Designing a minibinder against a TIGR03086 family metal-binding protein

The binder covers a largely hydrophobic stretch of helices, bordered by loops and charged side chains, on a TIGR03086 family metal-binding protein from Sphaerisporangium aureirubrum. All structures and changes in binding described here are computed, not measured.

Target sequence: TVTSLRPVWREVLAASYRALESSVAGVRDGQWDNGTPCSEWTVTQVVQHAAGDQLGYAMMLGVGSGPAYDPFSPSGVVDGTAAELVKDAVERAAAAWAAVSDDTETVATPLPHGDLPTSVAAVMCALDAAVHAWDIAIATGRPSPLDDELAGHLLTAARGIVEPLRQWGAYAPVVEA

Starting binder, 73 residues: DDDDENEEAREELIEVMEALFEFLKKVEENDDLTEKEKKQILFFFRSFLRFLARIFKEIGGDDEEVDALMEYL

Folding the sequences together gives this model.
Amino acid sequence: TVTSLRPVWREVLAASYRALESSVAGVRDGQWDNGTPCSEWTVTQVVQHAAGDQLGYAMMLGVGSGPAYDPFSPSGVVDGTAAELVKDAVERAAAAWAAVSDDTETVATPLPHGDLPTSVAAVMCALDAAVHAWDIAIATGRPSPLDDELAGHLLTAARGIVEPLRQWGAYAPVVEA
Amino acid sequence: DDDDENEEAREELIEVMEALFEFLKKVEENDDLTEKEKKQILFFFRSFLRFLARIFKEIGGDDEEVDALMEYL
């Protein structure tokens, strides 16, 4: 439930961000154009997408103006390096989440659901980072960055968000169209 | 009793994956969402389902069970 997520969501975010940065740091020069498990995207494109999503979360929390590109149409070409792109995005997103007080009940998100309970939004943001850390590691022949502790946190988080998402899709008919 | 514990975890993972699949079907059918919004939601949760399928296989899950669920997507 959302209540069970409140004591751990900051740890889940921090672990997910470490995983993402670690996976990106492990990419070797010849691997940036490798395909990934993420649809038709190369490693560079996955990095652009993941960084863009984090910048979007940061913007909705009041930090920065979001990505300068559409994260769902990543070009595969980065000004500077992909490592610098993701480092900047994680720093901004981490700062944004650090500024959210423990008393904040809901936060704005870039998701079409609108505002979500703080712990649910944070966990969805963390899952985004962790999933793409995994995609990058697999694409580059590295071990999964998801150790037992992180995988346990993410599975607990997944259980906690399923019922809110099911309720949103199943029980809240759209009456304001 | 390791097999019993893993069996319970596998069953729980399947239930989570099925619930997410049902959610994604409702997203696809939701006329109040723009096509861009649908693509964003579907992309993230399909990626998350691939992650959960990986965990399921690591704890002894049957490849055919995962493949059948993922084909439905």

Binder helix 1 runs along target L155 to W168, while helix 2 reaches from target F72 across L127 to L146. Mutations are always in the binder, and their contact partners always in the target. Each mutant is compared with the reference, the best design so far.

We begin with E22K in helix 1 and E37Q and F44L in helix 2. E22 has no stable partner, E37 grazes target P112, and F44 rests on L127 and D128. Predicted binding is essentially unchanged, so the reference stays. Q37 reaches target V175, while L44 only brushes L111 and D128, suggesting that this ring is dispensable here.

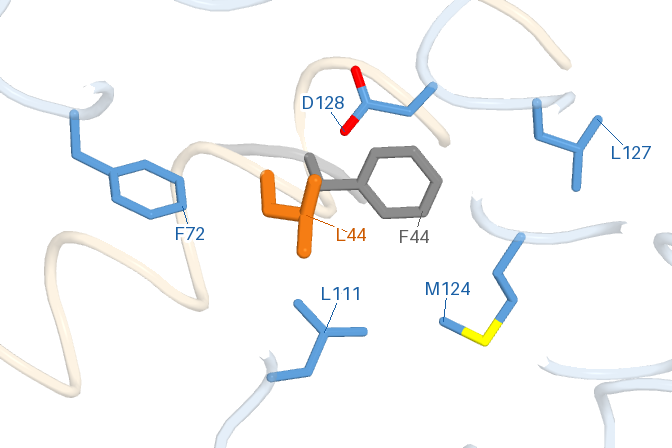
F44L near target L111, L127 and D128, with the old side chain gray, the new one orange and target residues blue. Only one of the repeated predictions is pictured each time, with dashes for its possible hydrogen bonds; only those that persist from model to model count as bonds in the text.

Next come E12T, V16L and F51L. E12 forms a salt bridge with target R159, V16 touches V162, and F51 lies against L146 and L154. The mutant is predicted to bind about as well and is set aside. The salt bridge goes, but L16 spreads to target A158, I161 and L165, and L51 meets L127, A130 and V131. Gains and losses may cancel.

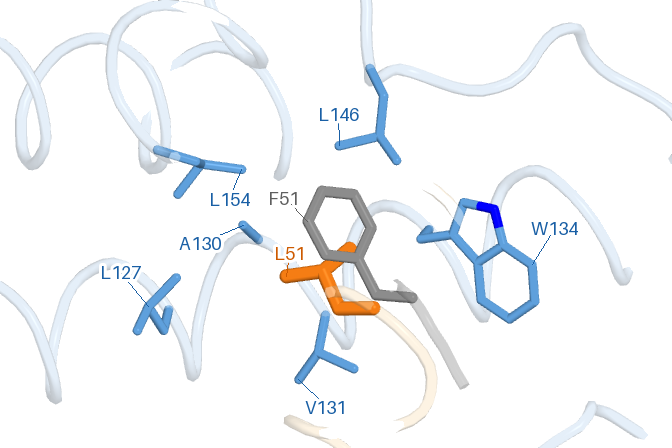
F51L among target L127, A130, V131, L146 and L154.

K26Q alters a helix 1 residue touching target G169, and D32S a loop residue skimming V174. Predicted binding holds level, and neither is kept. Q26 only grazes target R166, and S32 skims A172 and P173, probably too lightly to matter.

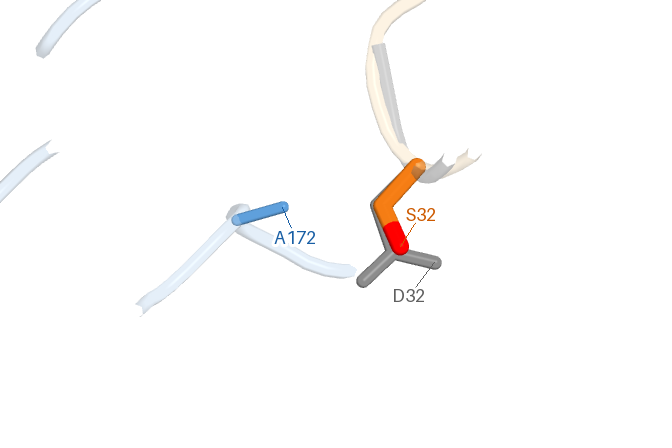
D32S near target A172, with the old binder superimposed on the new pose.

Now consider F23W, K39E and F44Y. F23 contacts target L165 and W168, K39 brushes F72, and F44 sits on L127 and D128. No clear change in binding is predicted, and the reference stands. The binder shifts, with W23 on target W168, G169 and A172 and Y44 on F72, L111 and D128. Binder F43 loses target H132, so the larger rings seem to trade old contacts for new.

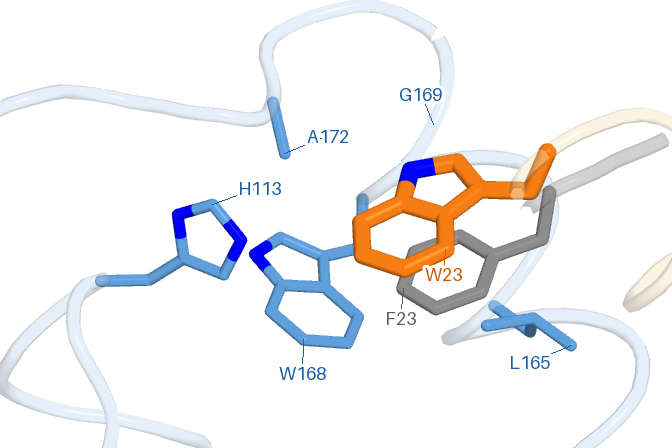
F23W beside target L165, W168, G169 and A172.

A19D, K36H and Q40M follow. A19 lightly touches target V162 and R166, K36 grazes D70, and Q40 leans on F72. This mutant is predicted to bind much like the reference, which stays. D19 forms a salt bridge with target R166, while H36 and M40 keep the old partners. The new ion pair may barely repay the cost of displacing water.

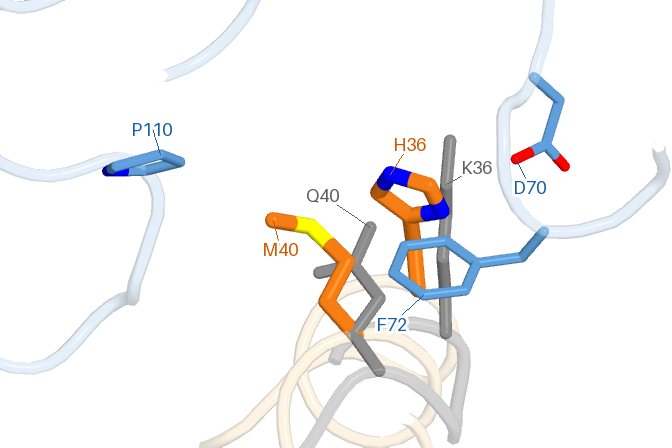
Q40M and K36H near target D70 and F72.

F51L returns, now with R54A. In helix 2, F51 contacts target L146 and L154, and R54 lies on W134. The pair is predicted to boost binding and becomes the reference. L51 adds target A130, V131 and W134, A54 retains W134, and binder I55 gains L146 and L154. Smaller side chains may let the helix settle closer. Since F51L brought no gain in other company, it cannot take the credit alone.

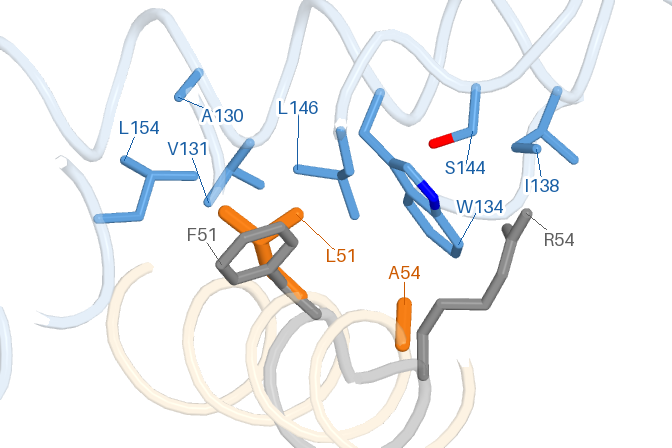
F51L and R54A among target A130, V131, W134, L146 and L154.

With A9E and K36P, the old alanine skims target L155 and R159, and the lysine, in this reference, pairs with D70. Predicted binding hardly moves, and both are dropped. E9 rests on target L155, while P36 has no lasting partner. The lost salt bridge is either minor or offset.

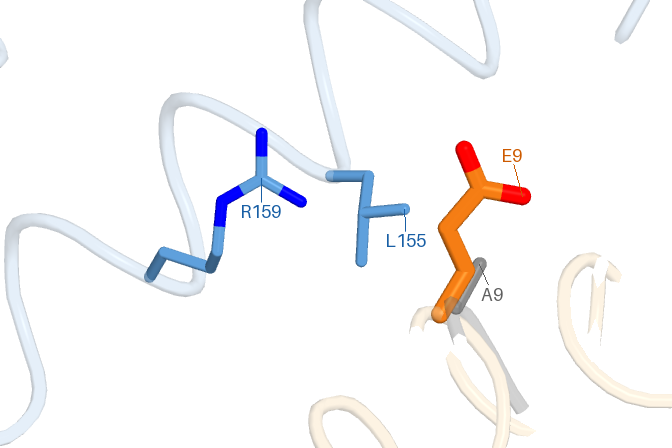
A9E near target L155 and R159.

The next mutant carries A9K, I41T and I59F. A9 is close to target L155, I41 contacts P112, and I59 has no regular partner. It is predicted to bind better, and all three carry forward. K9 lies on target L155, T41 only grazes P112, and F59 covers A151 and L155. That added hydrophobic cover could help, though no mutation is isolated.

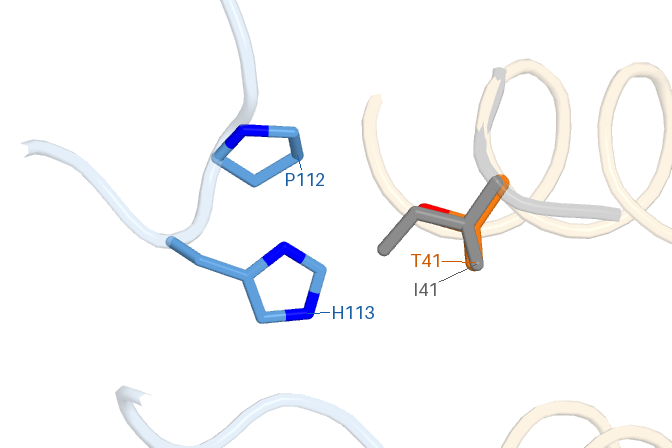
I41T beside target P112 and H113.

Take F23V, E58V and F59I together. F23 touches target L165, W168 and G169, and F59 covers A151 and L155. E58 lies along target L146, D147 and A151 and hydrogen-bonds to the backbone of D148, close to its like charge. Binding is predicted to stay about level, so the reference holds. V23 keeps only target L165, V58 keeps L146 and A151, and I59 loses its partners. Either F59 matters little, or relief of charge repulsion masks its loss.

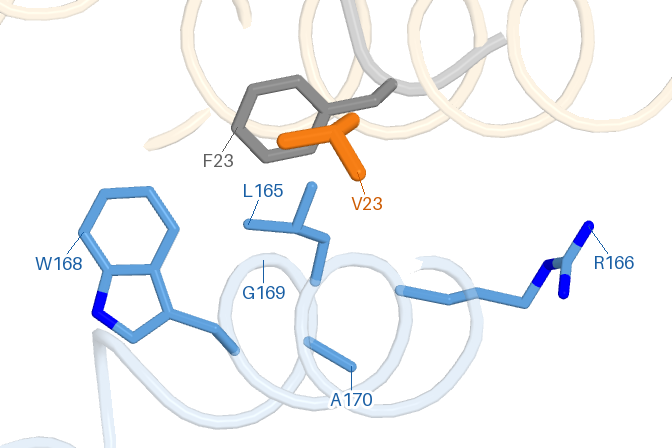
F23V near target L165, W168 and G169.

E12T is now paired with F43I. E12 bridges to target R159, and F43 nestles among C38, W41, H49, F72 and H132. These mutations are predicted to diminish binding and are discarded. T12 touches target L155 and R159 without the bridge, and I43 retains only W41. Because an earlier mutant tolerated E12T, the likelier cause is that isoleucine cannot fill this largely aromatic pocket.

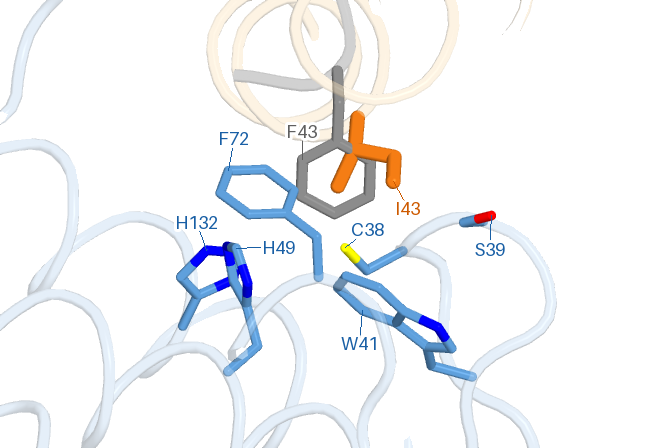
F43I among target C38, W41, H49, F72 and H132.

We turn to A19Q, F23M and Q40R. A19 brushes target V162 and R166, F23 contacts L165, W168 and G169, and Q40 rests on F72. Predicted to bind better, this mutant becomes the reference. Q19 lies on target V162 and hydrogen-bonds to R166, M23 touches L165 and R166, and R40 pairs with D70 while staying on F72. Long side chains that combine packing with a polar bond plausibly suit these edges, though the credit cannot be divided.

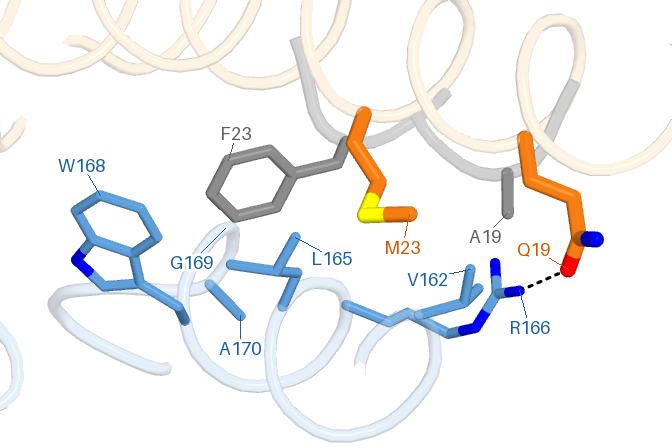
F23M and A19Q near target V162, L165, R166 and W168.

Q19T and R40K alter those links to target R166 and D70, while L51M replaces a leucine surrounded by L127, A130, V131, L146 and L154. The mutant is predicted to bind worse and is not kept. T19 preserves the hydrogen bond, but K40 loses target D70, and M51 loses A130 and L146. Arginine's reach, leucine's branched shape or both may be missed.

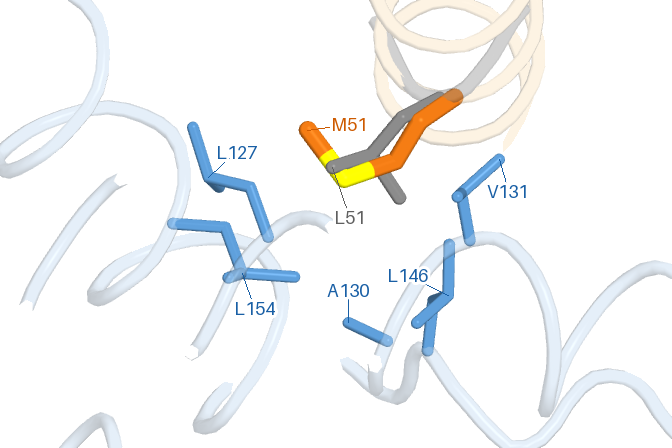
L51M among target L127, A130, V131, L146 and L154.

F44V, S47L and F48I all fall in helix 2. F44 now contacts target F72 and L111, S47 grazes V131 and H132, and F48 touches L127 and I161. The combination is predicted to diminish binding sharply, and the reference remains. V44 scarcely reaches target L111 and M124, I48 meets M124 and L127, and L47 presses on D128, V131 and H132. Binder F43 loses target C38 and H132, perhaps because L47 wedges the helix away, although removing both rings may also contribute.

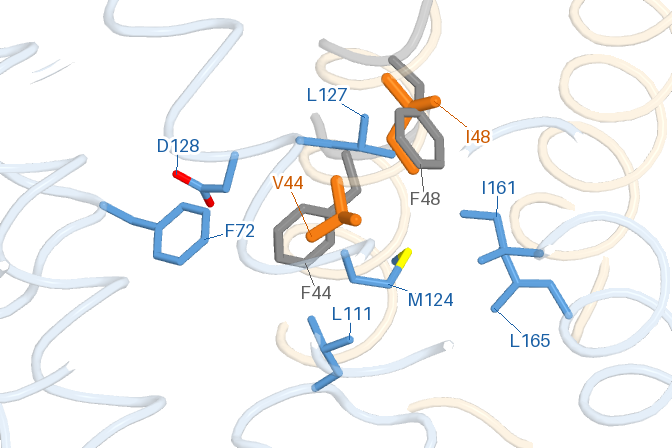
F48I and F44V near target F72, L111, M124, L127 and I161.

Another mutant combines E22R, D32L and F48V. E22 skims target R166, D32 has no stable partner, and F48 contacts L127 and I161. It is predicted to bind better and takes over as the reference. R22 makes no lasting contact, L32 rests on target P173, and V48 keeps L127. Binder F44 moves from target F72 to M124 and I161, possibly using room left by F48. This repacking or the loop contact could explain the gain.

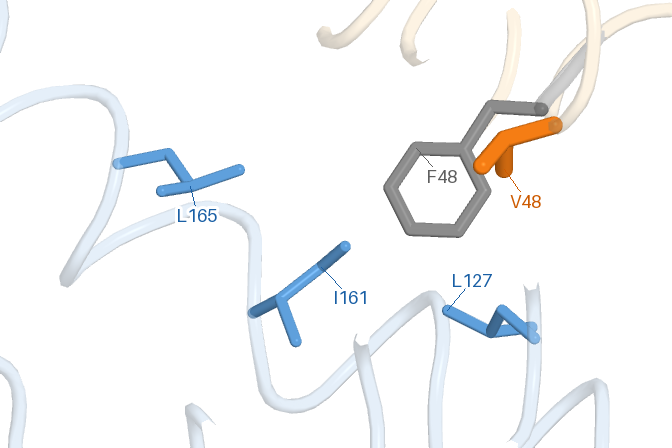
F48V near target L127, I161 and L165.

E12D and V16A shorten two helix 1 residues. E12 touches target L155 and bridges to R159, and V16 contacts A158 and R159. Predicted binding is about the same, leaving the reference in place. D12 keeps the bridge, while A16 only brushes target R159, so the valine seems to add little.

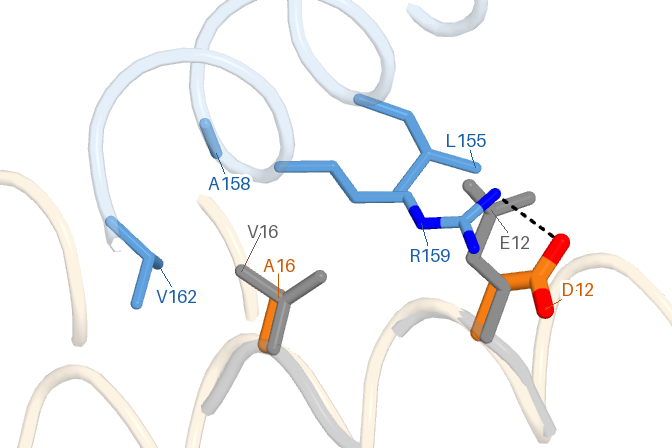
E12D and V16A near target L155, A158 and R159.

The best design carries A9K, A19Q, E22R, F23M, D32L, Q40R, I41T, F48V, F51L, R54A and I59F. Its interface is modelled with confidence, and it is predicted to bind far better than the start.

Final binder: DDDDENEEKREELIEVMEQLFRMLKKVEENDLLTEKEKKRTLFFFRSVLRLLAAIFKEFGGDDEEVDALMEYL

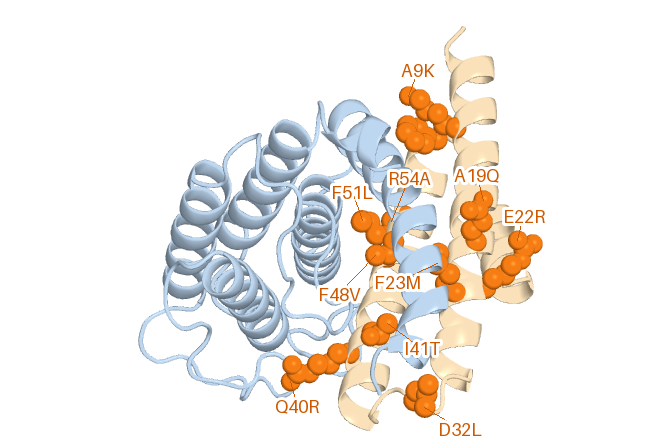
The final complex, with the target pale blue, the binder pale orange and side chains that differ from the start as orange spheres.

For this target, the predictions favor an interface carried by binder helix 2. Position 43 wants an aromatic ring for the pocket at target W41, H49, F72 and H132. Position 51 suits leucine against target A130, V131, L146 and L154, with alanine at 54 over W134. Small residues at 47 and 48 go well with phenylalanine at 44. At the edges, the favored design has R40 pairing with target D70, Q19 bonding to R166, M23 on L165 and L32 on P173, though each arrived with other mutations.

The predictions argue against losing the ring at 43, against adding bulk at 47 while stripping the rings at 44 and 48, and against the set of T19, K40 and M51. An added contact or salt bridge does not by itself promise better predicted binding.